The target is a KOW domain-containing protein from a marine sediment metagenome.

Target sequence: MLEIAPASEFKLRPGMLVLGKVNHTQVPGKISRITRGEVVVDFSGTGYGFTKAMRRRNLQVVLTRKARII

Starting antibody Fv, numbered sequentially along each chain: VH: EVQLVESGPGLVQPSQSLSITCTVSGFSLTNYIVHWVRQSPGKGLEWLGVIDSDGDTDYNAAFISRLSITKDNSKSQVFFKMNSLQPNDTAVYYCDRFDPKREEEVYWGQGTLVTVSA VL: DVLMTQSPLSLPVSLGDQASISCRSSQTFLDDDGSIYLEWYLQKPGQSPKLLIYKASNRKYGVPDRFSGSGSGTDFTLKISRVEAEDLGVYYCFQADDETFTFGGGTKLEIK

All structures and effects here are a model's predictions, unverified by experiment.

## Mutant 1: CDR-H1 and CDR-L1

Q: Would VH T30Y with VL D32M and D33H be preferred over the starting design?

A: No; neither is predicted to bind better. VH Y30 keeps the backbone hydrogen bond to target K52. VL M32 trades a salt bridge with target R56 for a backbone bond to L12, while VL H33 hydrogen-bonds to R56. Gains and losses may cancel. The starting design remains the current lead.

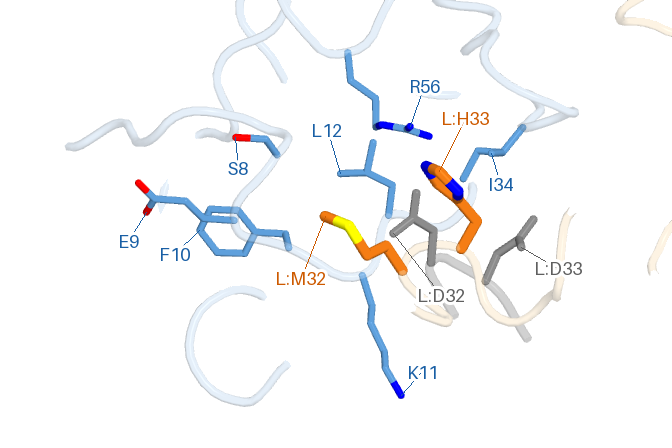
VL D32M and D33H near target L12, I34 and R56, with old side chains gray, new ones orange and target residues blue. In every panel, a dashed line is a polar contact in that particular model; a bond that most other predictions lack is treated as absent in the text.

## Mutant 2: CDR-H3

Q: Does VH P100L affect binding?

A: It seems to: predicted binding improves. Like proline, leucine bonds through its backbone to target R33 and rests against V40, but it also reaches A53, probably filling this nonpolar patch better. The backbones of VH E103 and E105 gain hydrogen bonds to target R36, although VL Y41 loses one. This becomes the current lead.

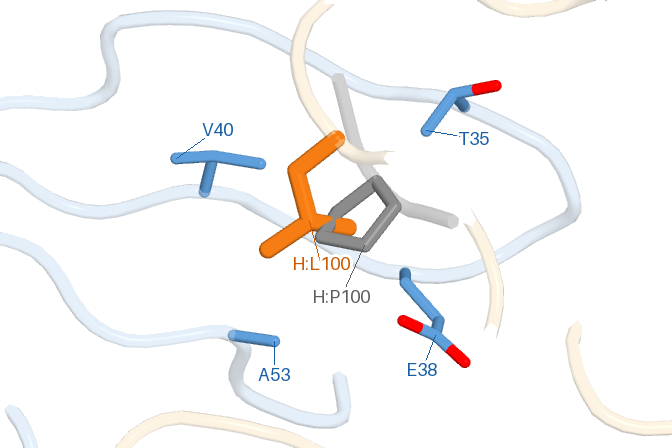
VH P100L with target E38, V40 and A53.

## Mutant 3: CDR-H3

Q: True or false: does VH F98Y strengthen binding?

A: False; predicted binding gets much weaker. Phenylalanine lies against target R36 and E38, whereas the mutant cannot be placed reliably. There may be no room for an added hydroxyl. F98 stays.

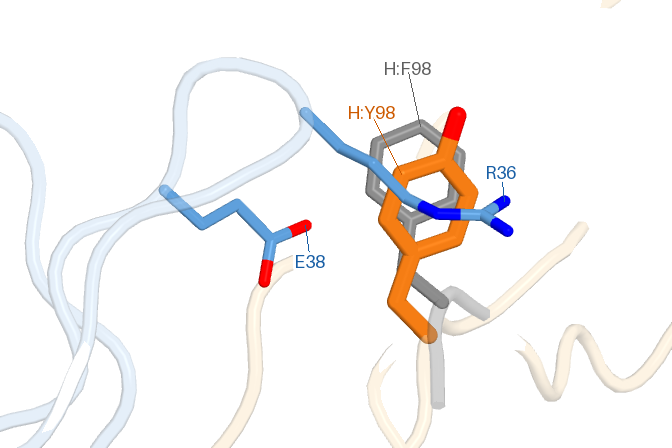
VH F98Y with target R36 and E38.

## Mutant 4: CDR-H2

Q: Which binds more strongly, VH D58E or the current lead?

A: Neither; they look equivalent in the model. Both acids form salt bridges with target R55 and R57, suggesting that charge matters more than exact length. D58 stays.

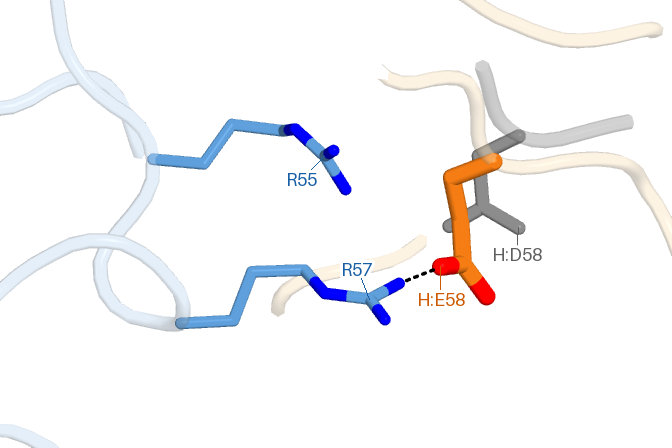
VH D58E with target R55 and R57.

## Mutant 5: CDR-H1

Q: Would VH I33H be preferred over the current lead?

A: No, the current lead is predicted to bind far better. Isoleucine nestles against target E38, A53 and M54; histidine yields no trustworthy complex. A flat, polar ring probably fits that surface poorly.

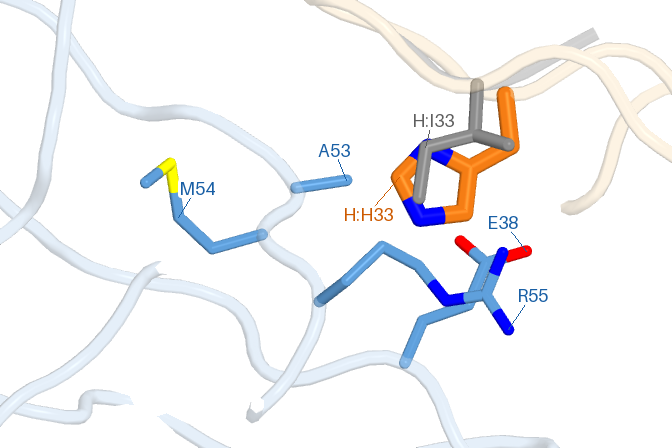
VH I33H with target E38, A53, M54 and R55.

## Mutant 6: CDR-H1

Q: Does VH T30K affect binding?

A: It doesn't appear to in the prediction. The hydrogen bond to target K52 comes from the backbone, which lysine supplies just as threonine does. T30 stays.

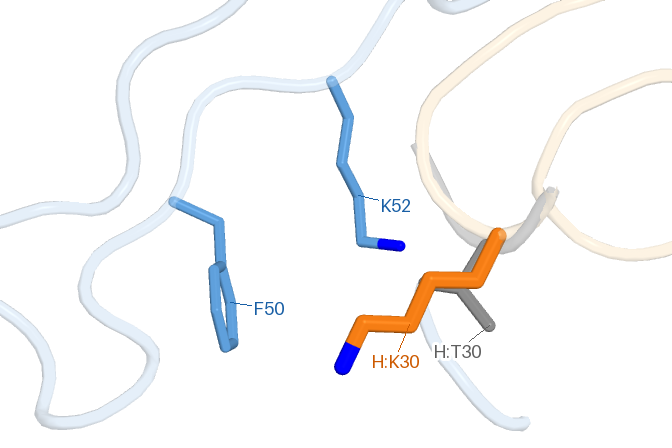
VH T30K with target F50 and K52.

## Mutant 7: CDR-H1, CDR-H3 and CDR-L1

Q: True or false: do VH Y32F, VH D99H and VL G34D together strengthen binding?

A: True, predicted binding improves. VH positions 32 and 99 only graze the target, before and after. VL G34 had no lasting contact, but D34 forms a salt bridge with target K11, as VL D31 now does too. That pairing is a plausible cause, though no mutation is tested alone. All three enter the current lead.

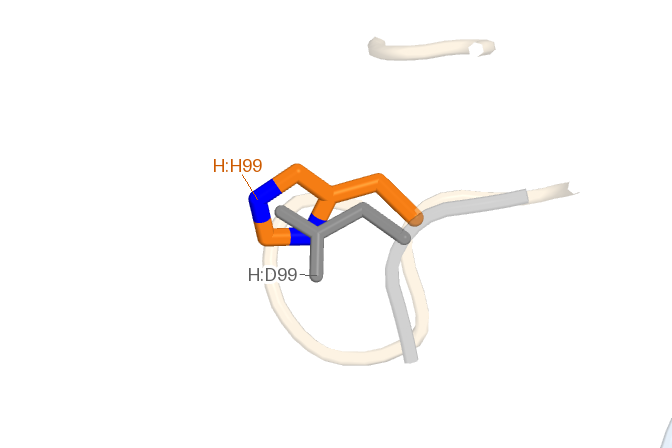
VH D99H, with no target residue close enough to draw.

## Mutant 8: CDR-H1

Q: Which binds more strongly, VH I33M or the current lead?

A: The current lead, by a wide predicted margin. Methionine still meets target E38 and M54 but exchanges A53 for R55, and VH S53 and L100 also lose their contacts with target A53. With histidine failing too, the site seems to need isoleucine's compact, branched shape.

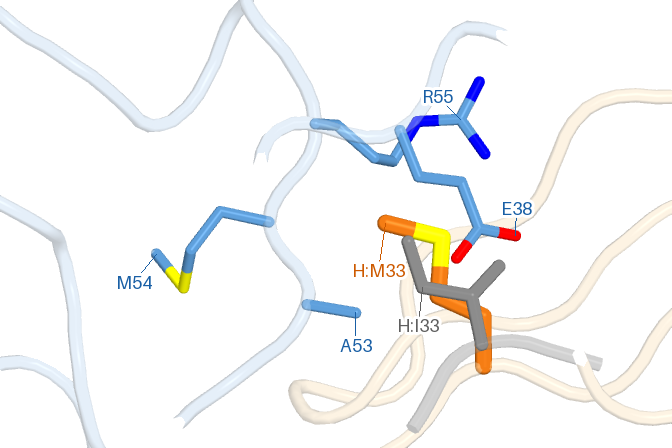
VH I33M with target E38, A53, M54 and R55.

## Mutant 9: CDR-H1 and CDR-L1

Q: Would VH T30I and N31Q with VL Y37F be preferred over the current lead?

A: No, the current lead is expected to bind far better. VH positions 30 and 31 lose their hydrogen bonds to target K52, though Q31 finds the T51 backbone. Without its hydroxyl, VL F37 cannot bond to the target I34 backbone and retains only R36. Nearby VL contacts with target K11 and L12 also go. The hydroxyl may anchor this loop, but the blame cannot be separated.

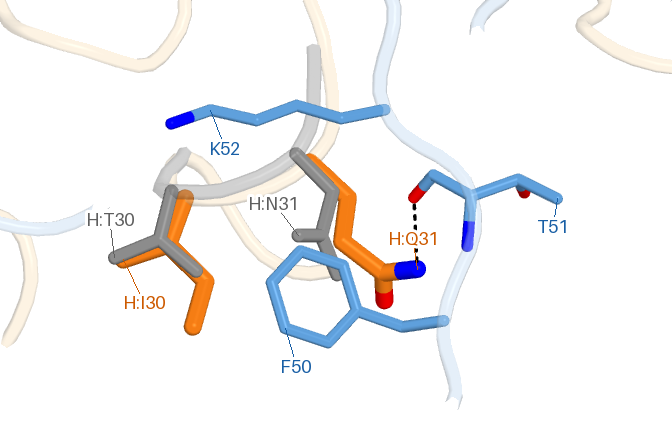
VH T30I and N31Q with target F50, T51 and K52.

## Mutant 10: CDR-H3

Q: Does VH F98I affect binding?

A: It seems to: predicted binding weakens. Isoleucine keeps target R36 and E38 and adds T35, but VH S53 and L100 lose hold of target A53. Together with the tyrosine result, this suggests a site fitted to a plain aromatic ring. F98 stays.

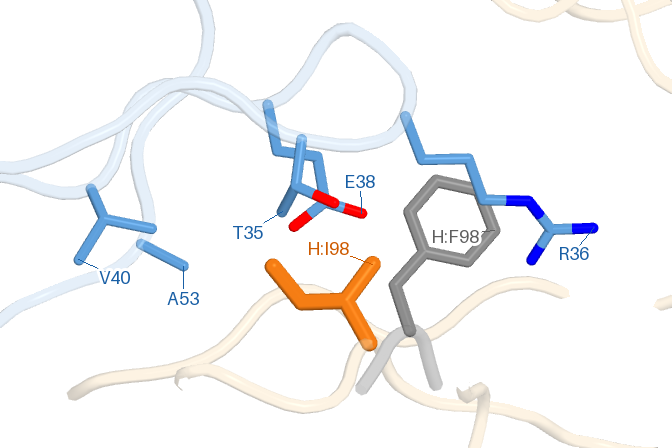
VH F98I with target T35, R36 and E38.

## Mutant 11: CDR-H1

Q: True or false: does VH N31F strengthen binding?

A: False; predicted binding is essentially unchanged. Phenylalanine gives up asparagine's hydrogen bond to target K52, leans on F50 and keeps the backbone bond to A53. VH T30 also releases target K52, but VH D54 forms a salt bridge with it, perhaps compensating. N31 stays.

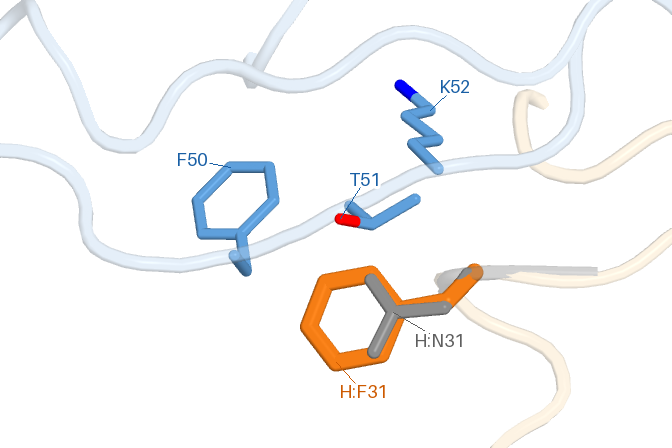
VH N31F with target F50, T51 and K52.

## Mutant 12: CDR-H2

Q: Which binds more strongly, VH D58W or the current lead?

A: The current lead is predicted to be far stronger. Bulky, neutral tryptophan cannot form aspartate's salt bridges with target R55 and R57, and no dependable binding arrangement emerges. Since glutamate was tolerated, lost charge is a likely cause, possibly alongside crowding.

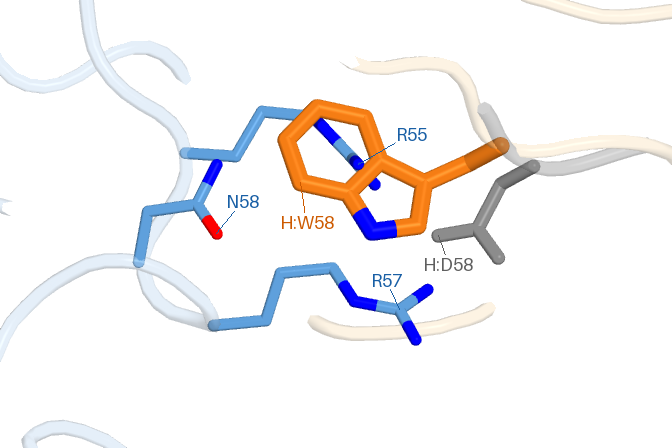
VH D58W laid onto the earlier design's pose, with target R55, R57 and N58.

## Mutant 13: CDR-H2, CDR-L1 and CDR-L3

Q: Would VH T57F with VL E39P and D98L be preferred over the current lead?

A: No, the current lead binds far better in the model, and the mutant's placement is uncertain. VH T57 and VL D98 only brushed the target, whereas VL E39 formed a salt bridge with target R36. Proline removes that charge and may distort the backbone, making it the chief suspect, though an unproven one.

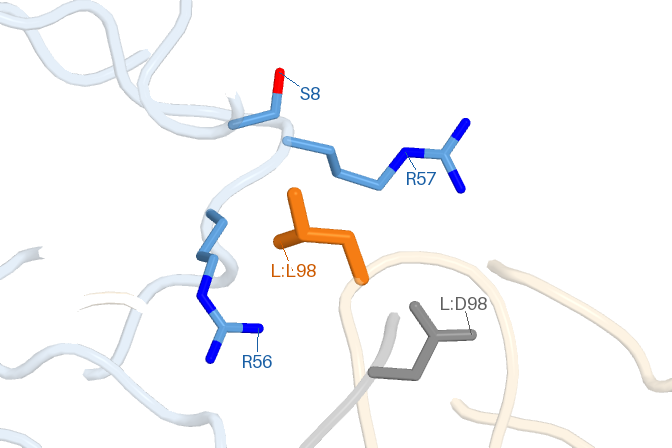
VL D98L laid onto the earlier design's pose, with target S8, R56 and R57.

## Mutant 14: CDR-H1, CDR-L1 and CDR-L3

Q: Does combining VH I33H with VL D34G and D98F affect binding?

A: It seems to: predicted binding weakens sharply, with no reliable complex. VL D34G removes a salt bridge partner for target K11, and VL D98F replaces an acid at the fringe of target R56. But VH I33H was very damaging alone, so we learn little about either. None is kept.

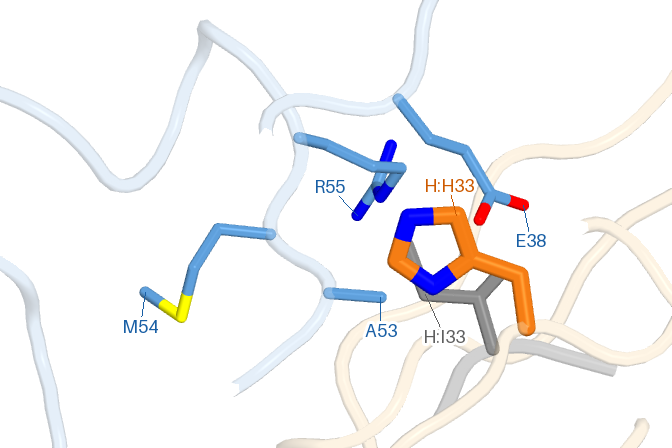
VH I33H laid onto the earlier design's pose, with target E38, A53, M54 and R55.

## Mutant 15: CDR-L3

Q: True or false: does VL F101Y strengthen binding?

A: True, predicted binding improves. Phenylalanine only skimmed target R36 and G37. Tyrosine presses against R36 and hydrogen-bonds to its backbone, so the hydroxyl probably secures the ring. VL E99 also gains a salt bridge with target R57. This becomes the current lead.

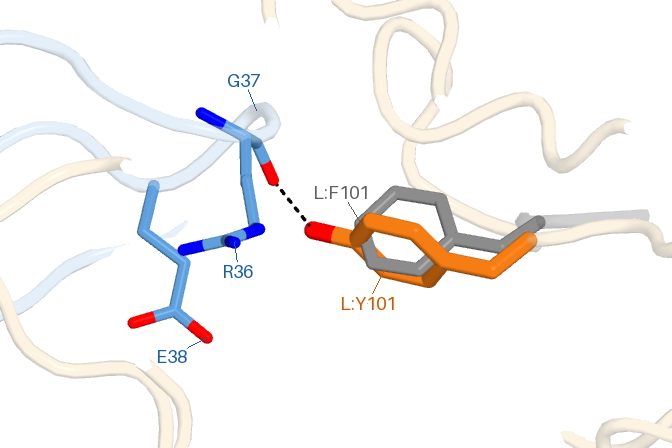
VL F101Y with target R36, G37 and E38.

## Mutant 16: CDR-L1

Q: Which binds more strongly, VL L30M or the current lead?

A: Neither; their predicted binding is about equal. Leucine grazes target R56, and methionine also brushes S8, F10 and K11, apparently too lightly to matter. L30 stays.

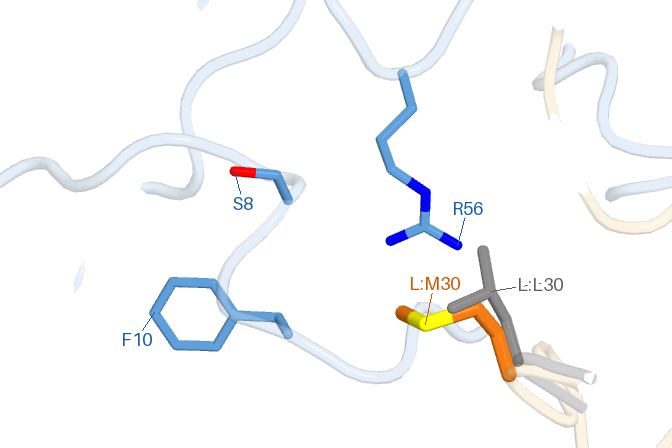
VL L30M with target S8, F10 and R56.

## What the predictions favor

The best design is mutant 15, carrying VH Y32F, D99H and P100L with VL G34D and F101Y. It is predicted to bind far better than the start, with moderate confidence in its interface.

Final design: VH: EVQLVESGPGLVQPSQSLSITCTVSGFSLTNFIVHWVRQSPGKGLEWLGVIDSDGDTDYNAAFISRLSITKDNSKSQVFFKMNSLQPNDTAVYYCDRFHLKREEEVYWGQGTLVTVSA VL: DVLMTQSPLSLPVSLGDQASISCRSSQTFLDDDDSIYLEWYLQKPGQSPKLLIYKASNRKYGVPDRFSGSGSGTDFTLKISRVEAEDLGVYYCFQADDETYTFGGGTKLEIK

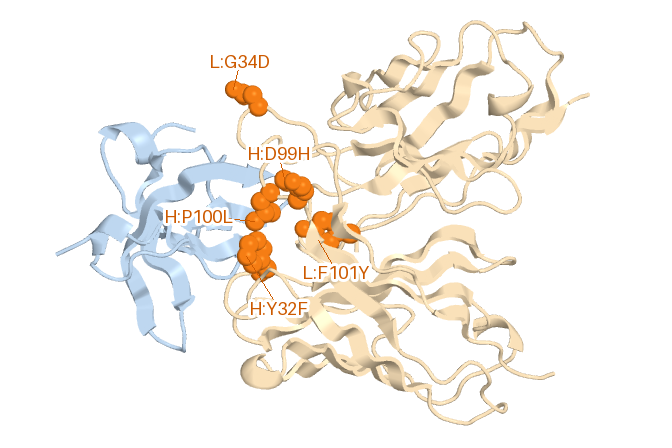
The final complex, target pale blue and binder pale orange, with side chains changed from the start as orange spheres.

The predictions favor surrounding target R36 with an acid at VL 39, phenylalanine at VH 98, and tyrosines at VL 37 and 101 that hydrogen-bond to the target's backbone. Around target E38, V40, A53 and M54, they favor well-fitted nonpolar side chains: isoleucine at VH 33 and leucine at VH 100.

The target's basic residues call for acids: VH D52 and either acid at VH 58 for target R55, VH 58 and VL E99 for R57, VH D56 for K21, and VL D31 and D34 for K11. VH 30 and 31, which bind mainly through their backbones, are more forgiving, as is the peripheral VL 30.

The predictions argue against reshaping VH 33 or 98, placing a bulky neutral residue at VH 58 and, less certainly, removing the VL Y37 hydroxyl or the VL E39 charge.